The target was a bacterial protein of the DUF6389 family.

Target sequence: MTRDEYIQHVEAVLGEHTESATSRLAAALIDVPPKVQKVEIQIFVDQDGEGFLDVRVELVGPDLFVLNRAIATYAELFRTRMTEEGLEPALPLMEPGGESFSVHDTLTDCAATWLSTVWVKTRRTAFHIPIVVVSHDGYGATTPFNLDHPA

The site lay across several strands and their neighbouring loops and helix. It included the target's ring-bearing F44, F52 and H136, a charged stretch with D54, R56, E58 and R79, and a helical segment carrying L64, F65, N68 and R69.

The starting design was a 68-residue minibinder that could not be placed on the target with confidence.

Starting sequence: SEEELIFEVEEEVFAAWGEEAEDFSELLEALEEFVEENSDLFGGDSRAVSILKHRIERQFQQYLEENQ

The two are predicted to dock like this:
Amino acid sequence: MTRDEYIQHVEAVLGEHTESATSRLAAALIDVPPKVQKVEIQIFVDQDGEGFLDVRVELVGPDLFVLNRAIATYAELFRTRMTEEGLEPALPLMEPGGESFSVHDTLTDCAATWLSTVWVKTRRTAFHIPIVVVSHDGYGATTPFNLDHPA
Amino acid sequence: SEEELIFEVEEEVFAAWGEEAEDFSELLEALEEFVEENSDLFGGDSRAVSILKHRIERQFQQYLEENQ
């Protein structure tokens, strides 16, 4: 599979989940406590490069455990599970080291681009707390970056 | 829910070993033991373990800042 073919498949799957991720992100951010200093949207990819993706909201501030337990119902924006038919949602299951491109970096950058779309759809034009898209293990060429910085 | 399970595991690992650990690697050993003893709860899902590792690391960093 070429890098461009992988991107097309990943974008198609993420696109099917945009509405759900938008609703969950909006819900997670409704009642953010004043002491929250930053919101991170963490992108987790599997270390072997098999194509697993998890995307989660994390609140950063005093009492991390308390802060994040309060949004636990909504924090997971996207999550991949292994099934008998492969990954669910149906991201391509990739062979470790079998591709001419980095699955880690490519998947991370796709998720980052997708999160920009999700953020716009929340219609949060006046959110005053910094929101950063972050790759947990430092993959991708576009992370970290800030969402919602009025110029 | 799976989210609530993740938070409860994080709380138990840190409560049991967080104050005894000299560094993050000791907490990782405790987490790996917990996951192995409770493998049916994780279903071989390495991403749940990765998320737990991340959260425990964040809590340990906050603990170190409070005790500096």

Every structure here was computed, and each verdict on binding came from a prediction of the interface rather than a measurement. Each step mutated the best design so far, called the reference, and was compared with it.

## Step 1: position 8

E to Q at position 8, in the binder's first helix, was predicted to bind worse. The mutation removed a negative charge at nearly constant size. Neither design had a reliable placement, so contacts could not explain the difference. The starting design remained the reference.

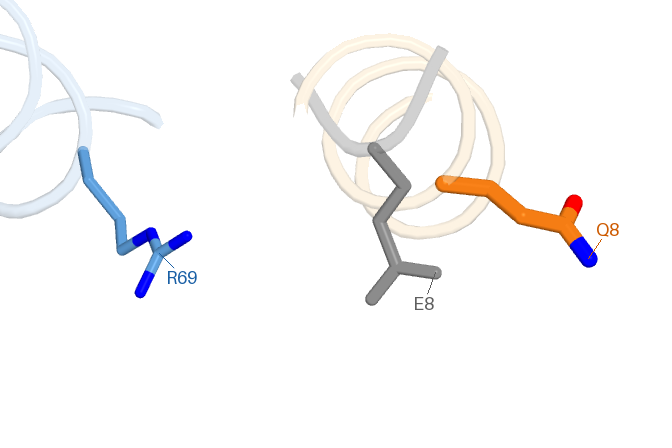
E to Q at position 8 with target R69, showing the old side chain in gray, the new one in orange and the target residue in blue. Each close-up shows one of several predicted models, with close polar atoms joined by dashes; the text follows the consensus of the predictions, so the two can differ.

## Step 2: positions 7 and 46

F to L at position 7 and S to K at position 46 were together predicted to boost binding. The binder now took a defined position, with its L7 against target N68 and R69, while its K46, in the third helix, grazed target D48. A smaller hydrophobic side chain may have fitted better, and lysine may have suited the acidic loop, but their effects were not separated. Both were carried forward.

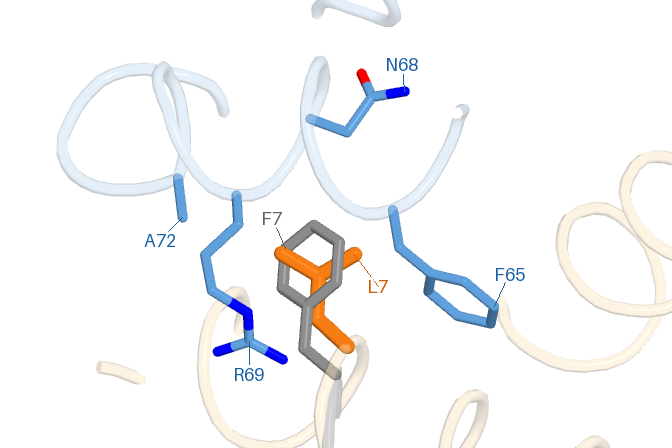
F to L at position 7, with target F65, N68, R69 and A72.

## Step 3: position 50

With S to M at position 50, the modelled interaction got much stronger. On the third helix, serine had only brushed target F44 and H136, whereas methionine nestled against both and reached F52. Its long, flexible, nonpolar side chain probably filled space among the rings. Elsewhere, binder E2 gained a salt bridge to target R56 and stopped packing against R79, and binder R55 settled against target E58. This became the reference.

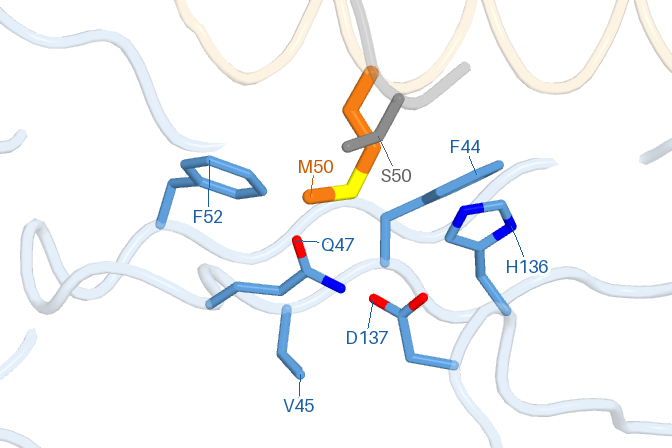
S to M at position 50, with target F44, Q47, F52 and H136.

## Step 4: position 2

E to D at position 2 left predicted binding about the same. Near the start of the first helix, glutamate had formed salt bridges with target R56 and R79 while lying close to the acidic D54 and E76. The shorter aspartate kept only R79 and E76 as neighbours, so lost attraction may have been offset by reduced repulsion. The reference kept glutamate.

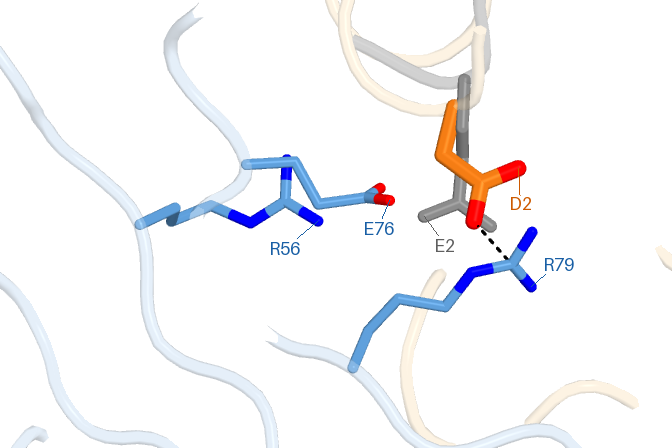
E to D at position 2, with target R56, E76 and R79.

## Step 5: positions 7 and 46

L to R at position 7 with K to S at position 46 greatly underperformed in silico. Binder L7 had rested on target N68 and R69, and binder K46 on target E50, but the variant had no dependable placement. Arginine may have repelled target R69, while serine gave up a positive charge beside the acidic loop. Neither was kept.

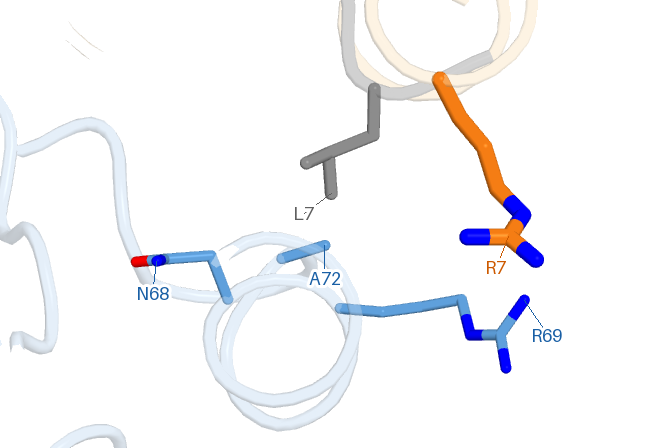
L to R at position 7, with target N68, R69 and A72.

## Step 6: positions 8 and 10

The design with E to Q at position 8 and E to M at position 10 was predicted to bind far worse. Binder E8 had lightly touched target R69, and binder E10 had leaned on target F65. Afterwards the binding mode was uncertain. Removing negative charge from the first helix may have lessened its attraction to target R69, and the pair was dropped.

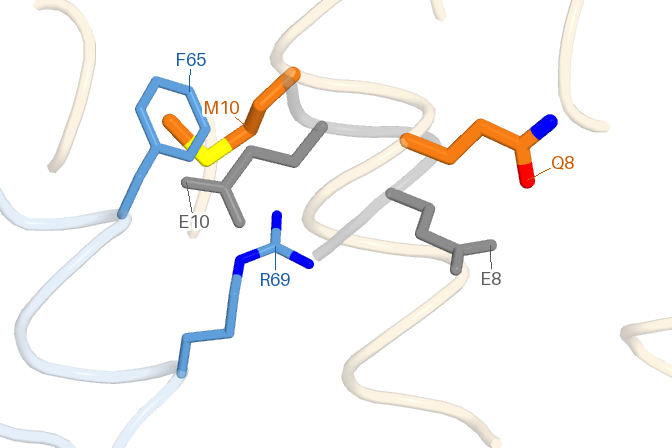
E to Q at position 8 and E to M at position 10, overlaid on the earlier design's pose, with target F65 and R69.

## Step 7: position 55

R to F at position 55 was predicted to diminish binding sharply. This third-helix arginine had packed against target E58 and formed a salt bridge with it, despite the target's nearby R56. With phenylalanine, no convincing complex emerged. A neutral ring could not replace the charge pairing, which probably explained the loss. Arginine stayed.

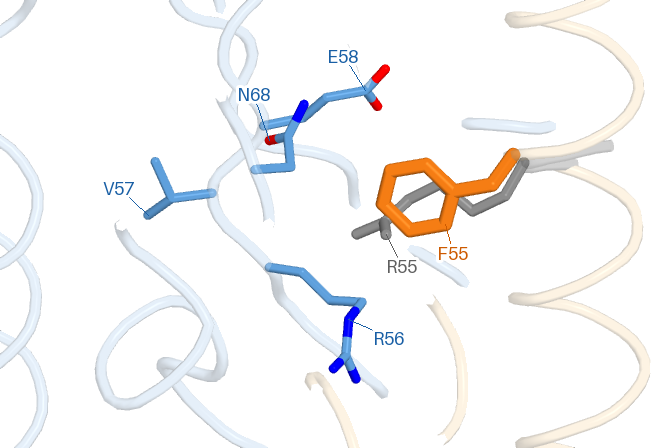
R to F at position 55, with target R56, V57, E58 and N68.

## Step 8: positions 46 and 50

After K to L at position 46 and M to S at position 50, the modelled interaction got much weaker. Binder K46 had lain against target E50, and binder M50 among target F44, F52 and H136, but the variant could not be placed reliably. Undoing the gain of step 3 was a likely cause, though leucine may have contributed. The reference stood.

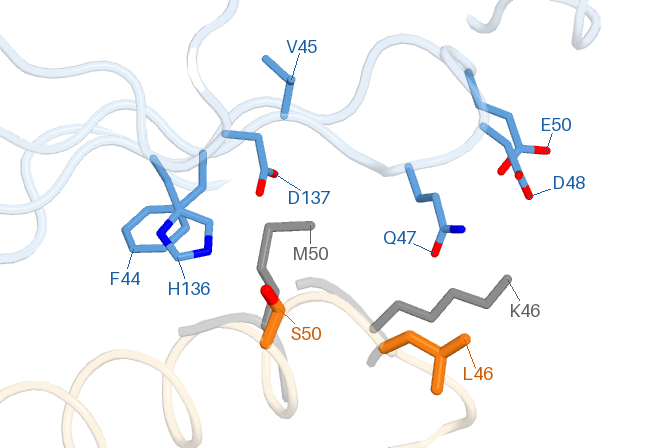
K to L at position 46 and M to S at position 50, with target F44, D48, E50 and H136.

## Step 9: position 8

E to K at position 8 underperformed by a wide margin in silico. Glutamate had made only glancing contact with target R69, yet lysine left the binder without a trustworthy position. Because charges act beyond direct contact, attraction to R69 may have turned into repulsion, consistent with the milder loss from neutral glutamine in step 1. Glutamate was retained.

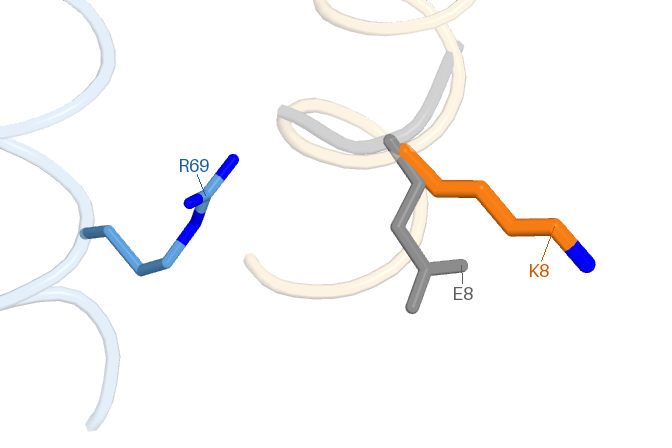
E to K at position 8, with target R69.

## Step 10: positions 3 and 62

E to W at position 3 plus Q to F at position 62 was predicted to bind much worse. Binder E3 had formed a salt bridge with target R56 and sat against A72 and A75. Binder Q62, on the third helix, had hydrogen-bonded to the backbone of target G61 and touched L64. The variant had no clear binding mode, perhaps because bulky rings replaced polar partners at both ends of the interface. It was discarded.

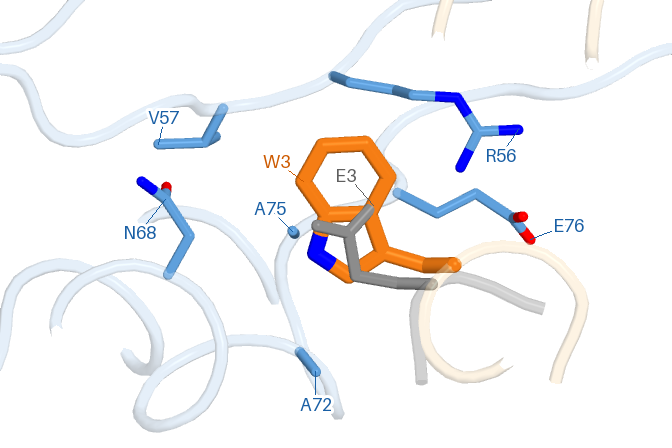
E to W at position 3, with target R56, N68, A72 and A75.

## Step 11: positions 2 and 55

Combining E to Y at position 2 with R to I at position 55 made the modelled interaction far weaker. The mutations removed the charges that had paired binder E2 with target R56 and R79, and binder R55 with target E58, and the placement became doubtful. Step 7 suggested that losing the arginine could suffice, leaving tyrosine's share unknown. Neither went forward.

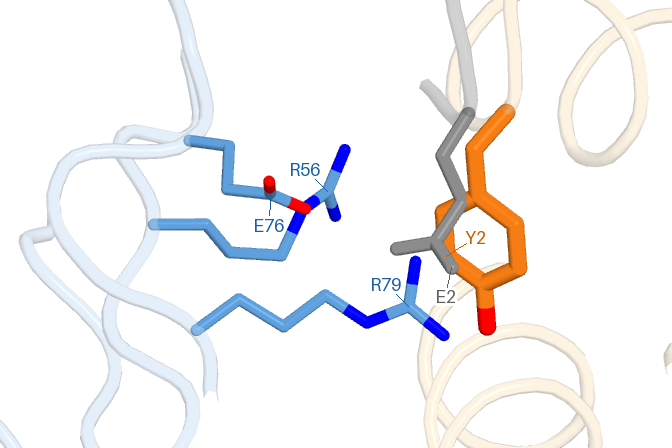
E to Y at position 2, with target R56, E76 and R79.

## Step 12: positions 46 and 59

K to L at position 46 and Q to R at position 59 were predicted to diminish binding greatly. Lysine had rested on target E50, whereas leucine found no lasting partner. Further along the third helix, glutamine had touched target L64 and F65, whereas arginine kept only F65.

The first helix's contacts also shifted. Binder E2 lost its salt bridge to target R56, moved away from D54 and packed against R79, while binder L7 traded target N68 for F65. This suggested a less favorable seating, which either mutation could have caused. The reference was unchanged.

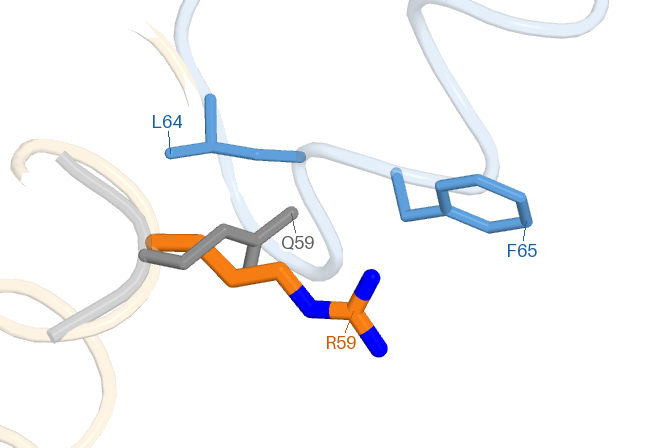
Q to R at position 59, with target L64 and F65.

## Step 13: position 54

H to R at position 54 was predicted to bind far worse. On the third helix, histidine had fitted against target F44, E58 and H136 and hydrogen-bonded to E58. Arginine could in principle pair with that acid, but no reliable complex was found. It may have been too long for a space suited to a compact ring, and histidine stayed.

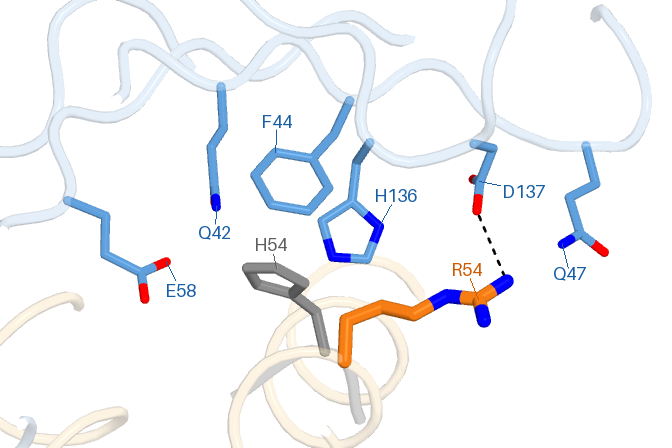
H to R at position 54, with target Q42, F44, E58 and H136.

## Step 14: positions 2 and 48

E to D at position 2 with A to I at position 48 outperformed the reference in silico. Aspartate kept the salt bridge to target R79, exchanged R56 for R81, and remained near E76 but not D54. Binder R58 stopped packing against target L64. Neither alanine nor isoleucine at position 48 touched the target consistently.

Since aspartate alone had made little difference in step 4, isoleucine appeared to matter, alone or in combination. It may have adjusted the third helix's packing within the binder, though the contacts did not establish this. Both mutations entered the reference.

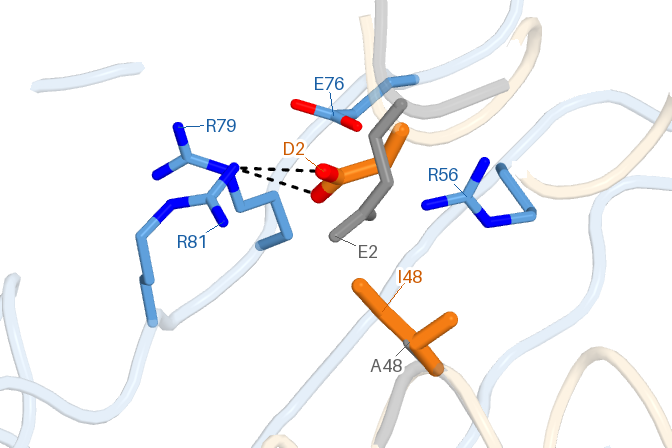
E to D at position 2 and A to I at position 48, with target R56, E76, R79 and R81.

## Step 15: positions 11 and 55

With E to D at position 11 and R to F at position 55, the modelled interaction got much weaker. Binder E11 had lain against target F65 and formed a salt bridge with R69, while binder R55 had paired with target E58. The variant lacked a credible placement and was set aside. Phenylalanine alone had caused a similar loss in step 7, so the cost of shortening the acid remained unclear.

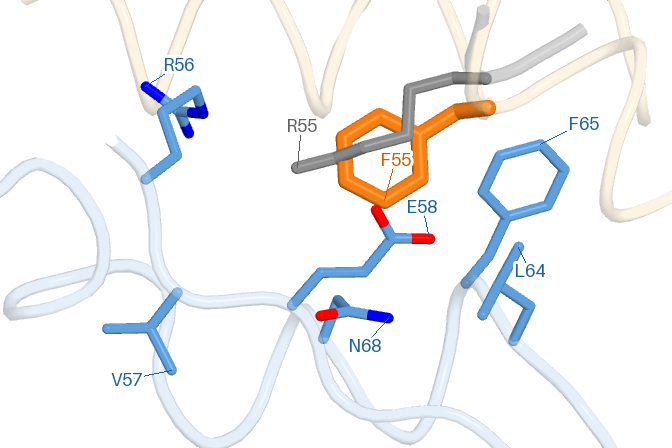
R to F at position 55, with target R56, E58, F65 and N68.

## Step 16: positions 15 and 17

A to E at position 15 and W to F at position 17 performed about as well as the reference in silico. Neither first-helix position held a persistent contact with the target before or after, which probably explained the tolerance. The mutations were not adopted.

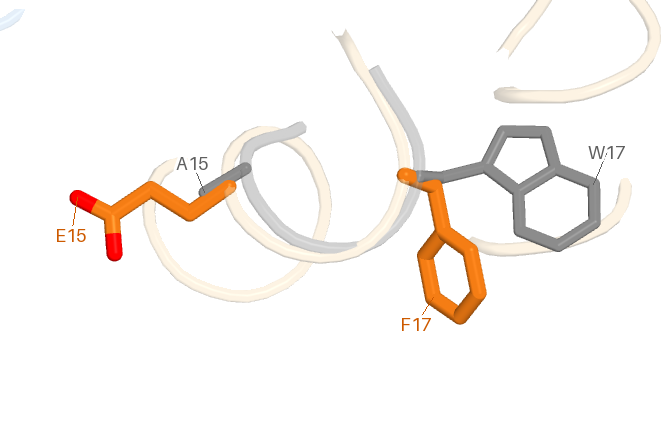
A to E at position 15 and W to F at position 17, with no target residue near enough to be drawn.

## The resulting design and what the predictions favored

The best design came from step 14 and was predicted to bind far better than the start, with a confidently modelled interface. It carried E to D at position 2, F to L at position 7, S to K at position 46, A to I at position 48 and S to M at position 50.

Final sequence: SDEELILEVEEEVFAAWGEEAEDFSELLEALEEFVEENSDLFGGDKRIVMILKHRIERQFQQYLEENQ

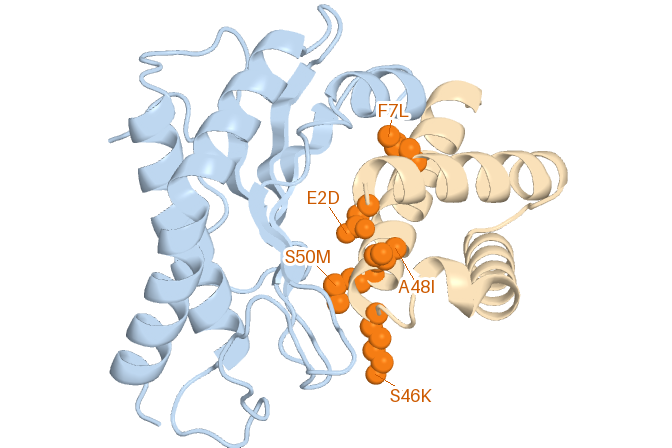
The whole final complex, with the target in pale blue, the binder in pale orange and the side chains that differ from the start as orange spheres.

On the binder's third helix, the predictions favored a long nonpolar side chain at position 50 among target F44, F52 and H136, the clearest single gain. They also favored a compact, hydrogen-bonding histidine at 54 and a positive arginine at 55, both facing target E58. Lysine at 46 paired with target E50, and glutamines at 59 and 62 met the region around target L64, though these were changed only in combinations. Binder R47, I51 and R58 also lined the interface but were never varied.

On the first helix, the favored pattern was leucine at 7 against target N68 and R69, with acids at 2, 3, 8 and 11 near the target's arginines. Of those charges, only the one at 8 was removed in isolation.

The predictions argued against neutralizing or reversing that charge, shrinking position 50 to serine, placing arginine at 54, or trading salt-bridging residues for hydrophobic ones, especially at 55.